A phenylalanine in a loop, just ahead of the histidine triad that names the family, is the most distinctive residue of the site on this bacterial HIT domain-containing protein. The binder is a 90-residue minibinder. All structures and outcomes described here are computational predictions, and real binding may differ.

Target sequence: MKDCLFCKIVNKEIPSNFLYENENVVAFLDIQPNNPGHTLIVPKEHSRNIFDIKESTLRELIVGVKKMAKAVKGGVEADGINIAMNNEPAAGQLVFHAHIHIIPRFSDDGYKHWPHKLYKEGEASIVAEKIKAQL

Starting binder sequence: SNLLKFKRGDVTVYVFVDEENGPLVPIPPEKGGIAIAPPPDDMQEVYDKAKKENPDASSSEIAELIREDVEEIVETDEFEEFLRNVLSRQ

Structure prediction before any mutation:
């Protein structure tokens, strides 16, 4: 898309130094990182997010994620890695070009998991059936 | 174009006008990576006014309408501090 920020980055209209680039993806640091080494990996082909990305592009993207997660974990000596994709504004998506976050984690980094909720008796089965009905 | 470019000393400031988010401040560091900062409040206000007055304008048209006001903002000491805060939180 001509008006997409990540398309302009992929096309080098904004100067960027990629950590990695192949025919299908680019990877670069997020310099407002959650932890040192926080990396974005972005397919060159435009899609908004998980809901409209082509399966062939998604396959190349996830293979690139595997490669980059290993490099990032080793490079910053992280104890773990989160892989996250934010899809739609409610989930924190800011730029509407599909991208995956690779977030280094450290045992003492202080980040917490989301709070848990519980189902009432029978609710989980109802939710499961509603989800299955969408497949 | 919906990408504005300004010189501030030896730094190039980019302001990208997104159709859904309004202005975003992509900050390309020289050594590999990018930050995408939300705009400072005065920049958001300039955009909001232009969009309200021109609801049918494209993001490129809005970018041109706000260019001079955004240029004034990016030249302030307050904006320089904004950039330092974004870059220092790595």
């Amino acid at each position: 898309m001509k008006d997409c920020l990540f398309c302009k980055i992929v096309n080098k209209e904004i100067p960027s130094n990629f950590l990695y680039e192949n025919e299908n993806v680019v990877a670069f640091l997020d310099i407002q990182p959650n932890n040192p080494g926080h990396t974005l990996i972005v397919p060159k082909e435009h899609s908004r997010n998980i809901f409209d990305i082509k399966e062939s592009t998604l396959r190349e993207l996830i293979v690139g994620v595997k490669k980059m997660a290993k490099a990032v974990k080793g490079g910053v000596e992280a104890d773990g890695i989160n892989i996250a994709m934010n899809n739609e504004p409610a989930a924190g998506q800011l730029v509407f070009h599909a991208h995956i976050h690779i977030i280094p984690r450290f045992s003492d980094d202080g980040y917490k998991h989301w709070p848990h909720k519980l189902y009432k008796e029978g609710e989980a089965s109802i939710v499961a059936e509603k989800i299955k009905a969408q497949l | 174009s919906n990408l504005l470019k300004f010189k501030r000393g030896d730094v190039t400031v980019y302001v990208f006008v997104d159709e859904e988010n309004g202005p975003l401040v992509p900050i390309p560091p020289e050594k590999g990576g990018i930050a995408i900062a939300p705009p400072p409040d005065d920049m958001q206000e300039v955009y909001d006014k232009a969009k309200k007055e021109n609801p049918d304008a494209s993001s490129s048209e809005i970018a041109e309408l706000i260019r001079e006001d955004v240029e004034e903002i990016v030249e302030t000491d307050e904006f320089e501090e904004f950039l330092r805060n974004v870059l220092s939180r790595q």

Each mutant carries substitutions in the incumbent, the best binder so far, and is compared with it. The first incumbent is the starting design, which cannot be placed reliably on the target.

## F16H + P26A

F16H + P26A is predicted to improve binding and becomes the incumbent. The binder now has a defined position. Its His16, in strand 2, lies against target Cys4, Leu5 and Lys8 and hydrogen bonds to the Leu5 backbone, which a phenylalanine side chain cannot do. Ala26, in strand 3, also meets target Leu5. Removing proline may help that strand, but the two contributions cannot be separated.

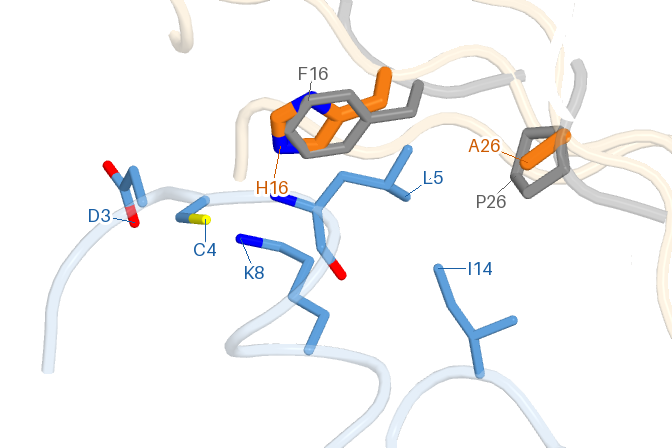
F16H + P26A near target Cys4, Leu5 and Lys8, with old side chains in gray, new ones in orange and target residues in blue. Here and below, any dashes link polar atoms that lie close in one sampled model; some don't hold up in repeat predictions, and the text doesn't count them.

## D18Q

D18Q leaves predicted affinity essentially unchanged and is not kept. The binder's loop residue Asp18 only grazes target Phe96, whereas glutamine hydrogen bonds to the backbone of target Leu94. Binder Asn21 loses its own bond to that backbone, and Asn2 and His16 also lose hydrogen bonds, so gain and losses may cancel.

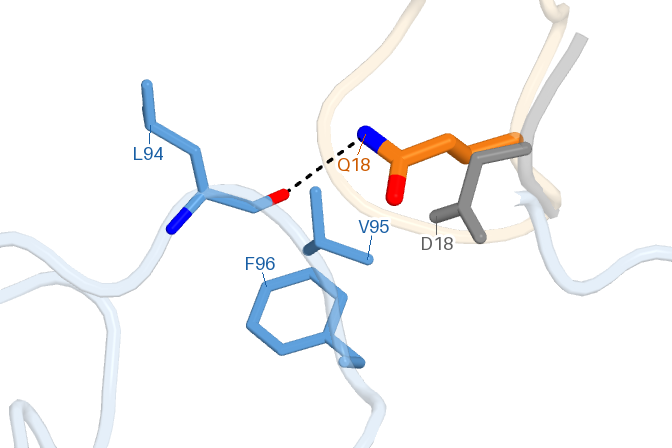
D18Q beside target Leu94, Val95 and Phe96.

## I36M

With I36M, predicted affinity decreases, and the incumbent stays. Ile36, in binder strand 4, rests against target Leu5, Phe6 and Val95, while the mutant has no dependable placement. This greasy patch may suit a compact, branched side chain better than a long, flexible one.

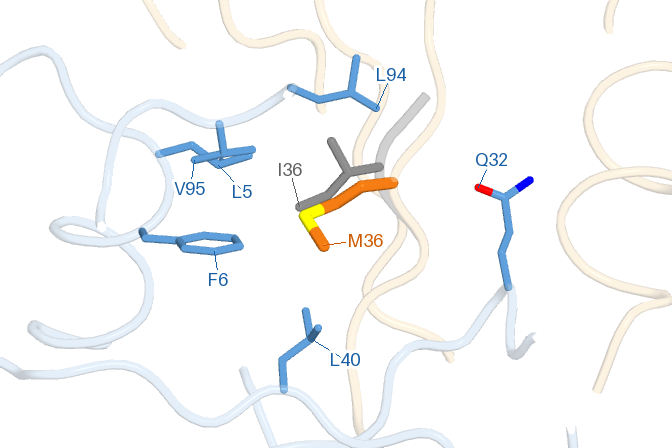
I36M with target Leu5, Phe6 and Val95.

## N2D + Q90M

N2D + Q90M is predicted to bind about as well as the incumbent and is set aside. At binder position 2, a hydrogen bond to target Lys8 becomes a salt bridge, but the new carboxylate sits near the like charge of target Asp3, plausibly offsetting the benefit. At the binder's C-terminus, Met90 keeps the contact of Gln90 with target Ile31 but loses its hydrogen bond to that residue's backbone.

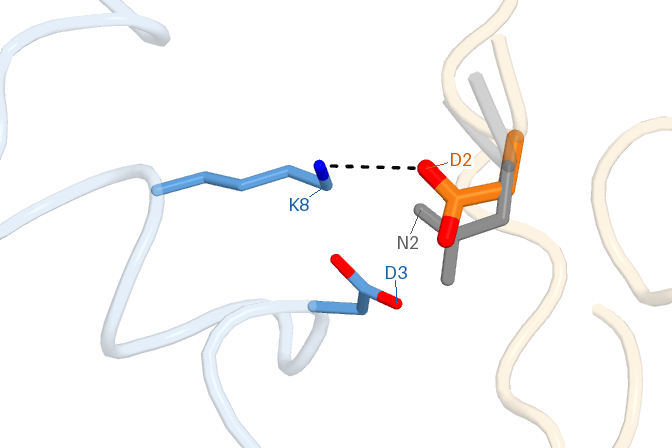
N2D between target Asp3 and Lys8.

## L3R + E20K + N21D + A35Q

L3R + E20K + N21D + A35Q is predicted to bind far worse and is discarded. No reliable complex emerges. In the incumbent, Leu3 contacts target Lys8 and Ile14, Glu20 forms a salt bridge with target Arg48, Asn21 bonds to the target's Leu94 backbone, and Ala35 meets target Ile31. Placing positive charges near Lys8 and Arg48 could be costly, although no single substitution can be blamed.

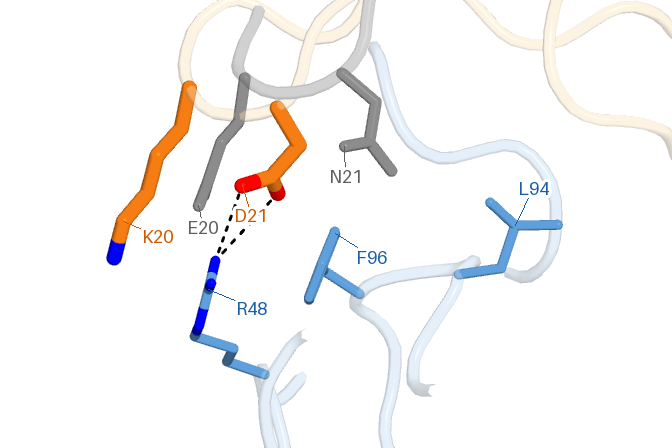
N21D and E20K with target Arg48, Leu94 and Phe96.

## P28R

Predicted affinity increases with P28R, which is carried forward. Pro28, in binder strand 3, touches target Ile14. Arginine instead lies along target Pro15 and hydrogen bonds to its backbone, suggesting that a long side chain with a donor suits this loop. Elsewhere in the binder, Tyr14 releases target Pro15 and Leu87 gains contact with target Ile31.

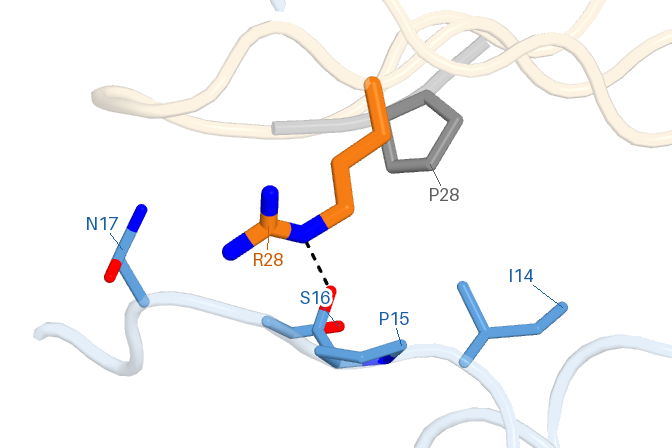
P28R beside target Ile14, Pro15, Ser16 and Asn17.

## P29D + I34L + A37V + V86I

P29D + I34L + A37V + V86I is predicted to bind better and replaces the incumbent. Ile34, in binder strand 4, contacts target Ile9 and pairs its backbone with target Leu29 and Ile31. Leucine gives up the Leu29 pairing but extends its side-chain contacts to target Ser16 and Phe28. Binder Gly32 also gains a backbone pairing with target Asn17.

The other positions change little: Asp29 still meets target Ile31, Ile86 still meets target Gln32, and Val37 remains peripheral. Fuller packing at position 34 is a plausible cause, but this mutant does not isolate it.

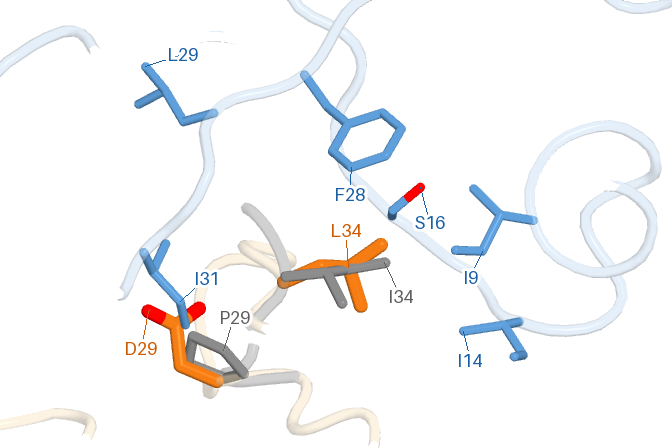
I34L and P29D among target Ile9, Ser16, Phe28, Leu29 and Ile31.

## Y14P + I27V + D29R + L34N

Y14P + I27V + D29R + L34N is predicted to impair binding severely and is rejected. The mutant cannot be positioned with confidence. The incumbent's Tyr14 contacts target Ile14, its Asp29 contacts target Ile31, and its Ile27 only skims Ile31. A proline within strand 2 and a polar amide in the largely hydrophobic seat of Leu34 are both credible liabilities, though their effects are confounded.

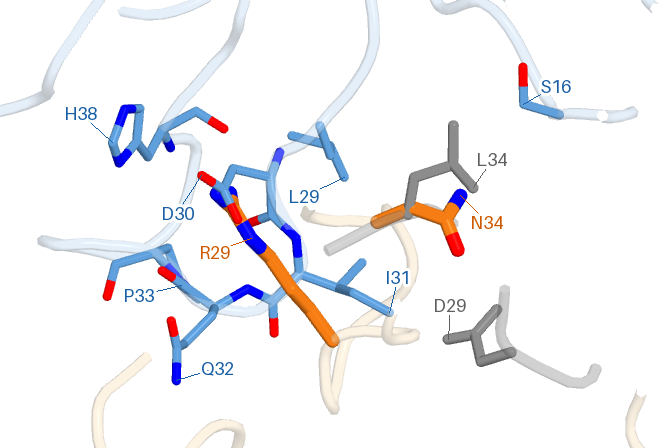
L34N and D29R, laid onto the incumbent's pose, near target Ser16, Leu29, Asp30 and Ile31.

## V37L

V37L lowers predicted affinity and is dropped. Val37, in binder strand 4, only brushes target Gln32. Leucine does likewise and also skims target Leu94, while binder Leu24 gains contact with target Val95. These contacts do not explain the decrease.

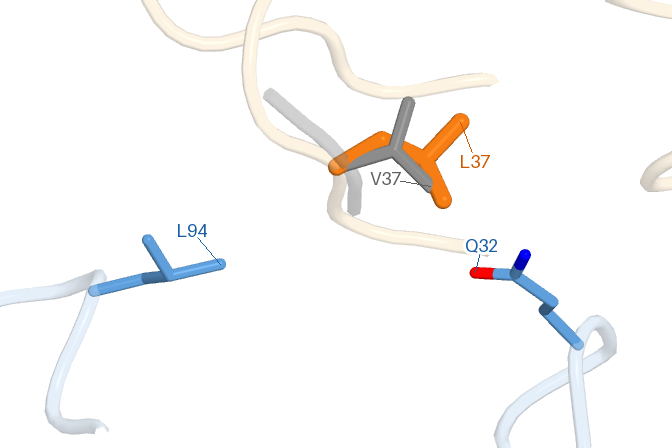
V37L near target Gln32 and Leu94.

## D18N

Predicted binding is much the same with D18N, so Asp18 stays. Asparagine trades a marginal contact with target Phe96 for a hydrogen bond to the backbone of target Asp3. Binder Asn2 loses its bond to that backbone, and His16 loses its bond to target Leu5. As with glutamine, an amide here appears to redistribute hydrogen bonds without net benefit.

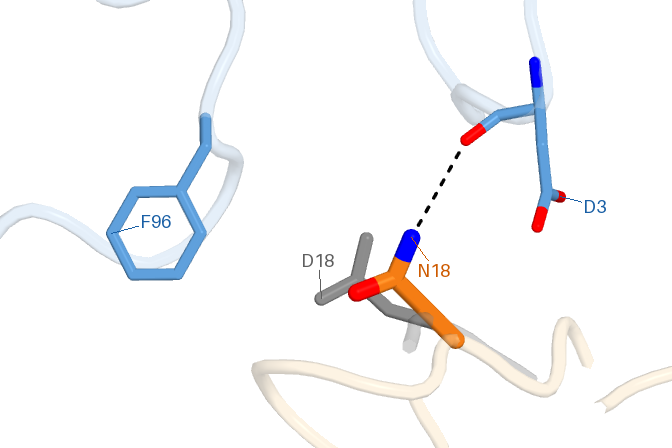
D18N with target Asp3 and Phe96.

## L34A

Predicted affinity decreases sharply with L34A, and leucine is retained. The mutant has no trustworthy placement. Alanine could still offer backbone bonds to target Ile31, but a methyl group can hardly span target Ile9, Ser16 and Phe28. This single substitution implies that the side chain at binder position 34 is an anchor.

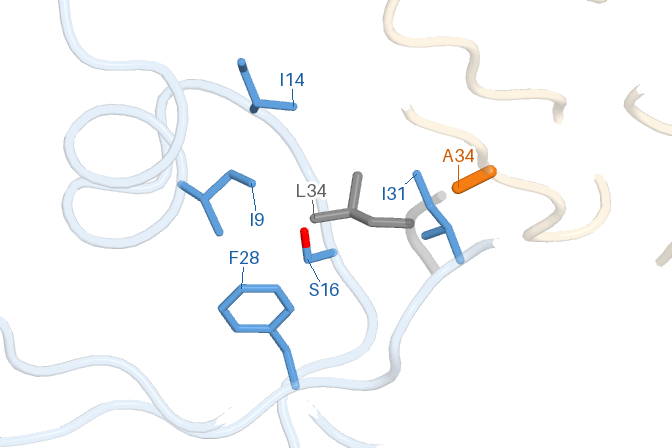
L34A facing target Ile9, Ser16, Phe28 and Ile31.

## I36W

I36W is predicted to bind much worse and is not adopted. Binder Ile36 now contacts target Leu5 and Phe6. Tryptophan leaves Leu5, keeps Phe6 and reaches target Phe28, Leu40 and Val95. However, binder Gly32 loses its pairing with target Asn17, and binder Leu34 loses target Ser16. The bulky ring probably displaces strand 4. Together with methionine, it suggests that side chains longer than isoleucine fit poorly here.

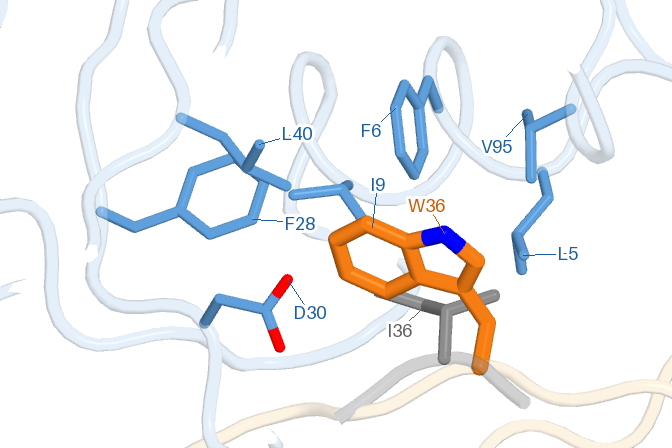
I36W among target Leu5, Phe6, Phe28, Leu40 and Val95.

## G32L

G32L is predicted to impair binding, so glycine remains. Binder Leu32 gains contact with target Ile31 but lacks the backbone pairing of Gly32 with target Asn17, which instead bonds to the backbone of binder Glu30. Binder Asp29 loses target Ile31, and binder Leu34 loses target Ser16. Glycine may permit a close approach or backbone geometry that leucine cannot.

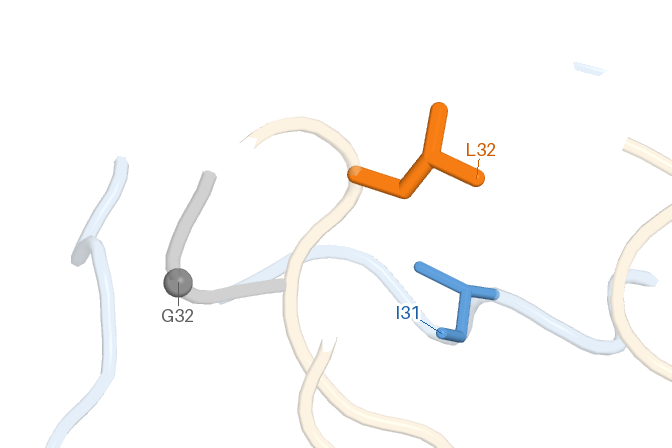
G32L beside target Ile31, with the old binder laid onto the new pose.

## R28P

The reversion R28P decreases predicted affinity, and Arg28 is kept. Proline forfeits the hydrogen bond and close contact with target Pro15, making only glancing contacts with target Ile14, Pro15 and Ile31. Binder Tyr14 returns to Pro15, but the pairing of binder Gly32 with target Asn17 disappears. The preference for arginine thus holds in a second background.

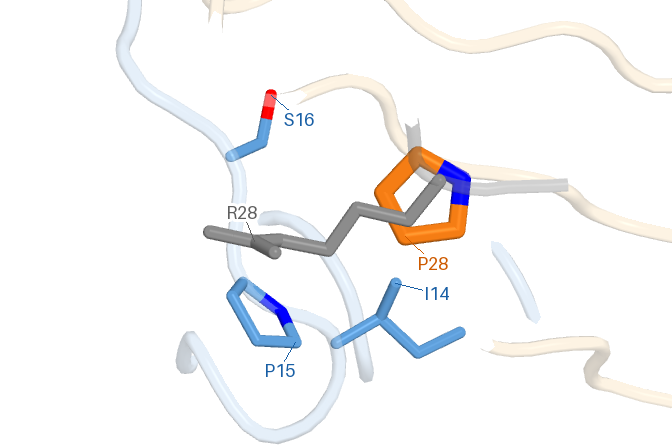
R28P beside target Ile14, Pro15 and Ser16.

## L34Q + S59F

L34Q + S59F is predicted to bind far worse and is abandoned. Again no dependable complex is found. Ser59, in binder helix 2, scarcely reaches target Asp3, whereas Leu34 is closely engaged with target Ile9, Ser16 and Phe28. The polar glutamine is the likelier cause, consistent with the other replacements of Leu34, although Phe59 may contribute.

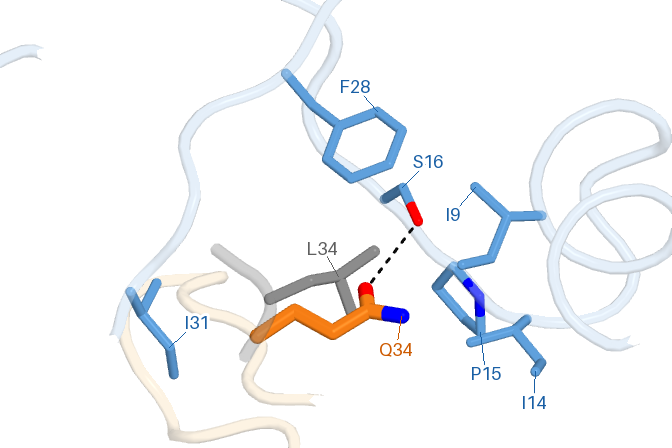
L34Q facing target Ile9, Ser16, Phe28 and Ile31.

## A26V

A26V increases predicted affinity and becomes the incumbent. By this stage binder Ala26 only grazes target Leu5, and valine makes firm contact with it. The branched side chain, well suited to a strand, probably fills a small hydrophobic gap. The gain comes even though binder Ile36 loses Leu5 and binder His16 loses target Cys4.

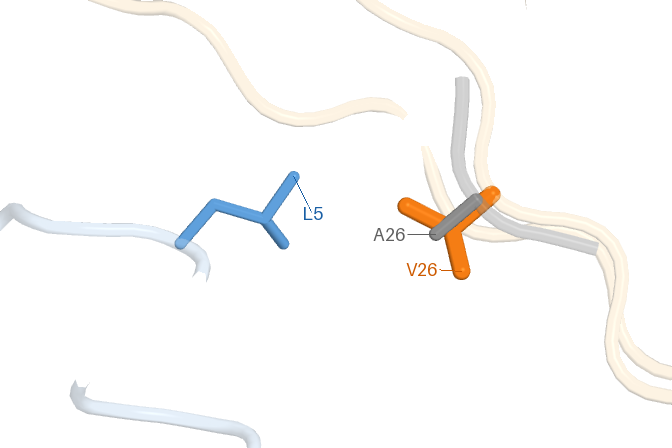
A26V against target Leu5.

## N85D

N85D has no appreciable effect on predicted affinity and is not retained. Neither asparagine nor aspartate at this position in binder helix 3 makes a persistent target contact, which probably explains why the added charge is tolerated.

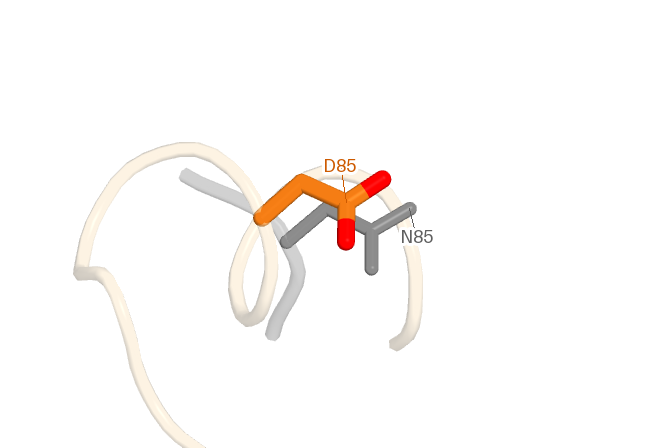
N85D, with no target residue close enough to be drawn.

## The final design and its site

The best design carries F16H + A26V + P28R + P29D + I34L + A37V + V86I, with valine having replaced the original Pro26 by way of alanine. It is predicted to bind far better than the start, with a confidently modelled interface.

Final binder sequence: SNLLKFKRGDVTVYVHVDEENGPLVVIRDEKGGLAIVPPPDDMQEVYDKAKKENPDASSSEIAELIREDVEEIVETDEFEEFLRNILSRQ

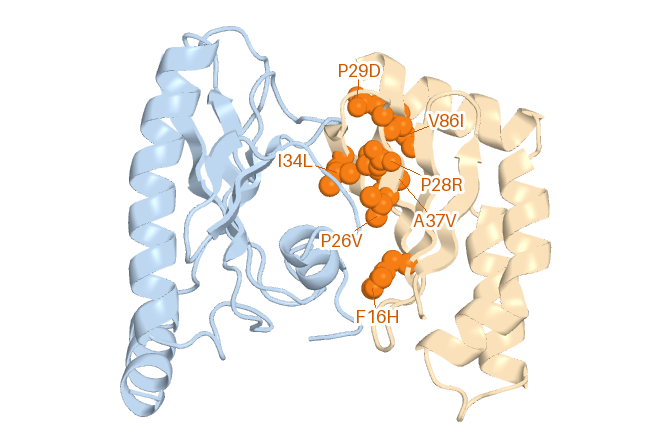
The final complex, with the target in pale blue, the binder in pale orange and side chains that differ from the start as orange spheres.

The predictions favor a binder that combines backbone pairing with closely sized hydrophobic side chains. Strand 4 is central: Leu34 covers target Ile9, Ser16 and Phe28 and pairs with Ile31, Ile36 meets target Phe6, and Gly32 pairs with target Asn17. Binder position 26 favors valine over alanine against target Leu5, and position 28 favors arginine over proline along target Pro15, although the arginine's hydrogen bond is absent from the final model.

Supporting contacts, whose individual worth is untested, come from binder His16 at the backbone of target Asp3 and Leu5, and from binder Glu20 and Asn21, which lie against target Phe96 and bond to Arg48 and the Leu94 backbone, respectively.

The predictions disfavor alanine and probably polar residues at binder position 34, methionine or tryptophan at 36, and leucine at 32 or 37. New hydrogen bonds from position 18 bring no predicted gain, and added contacts appear unhelpful when they disturb the seating of strand 4.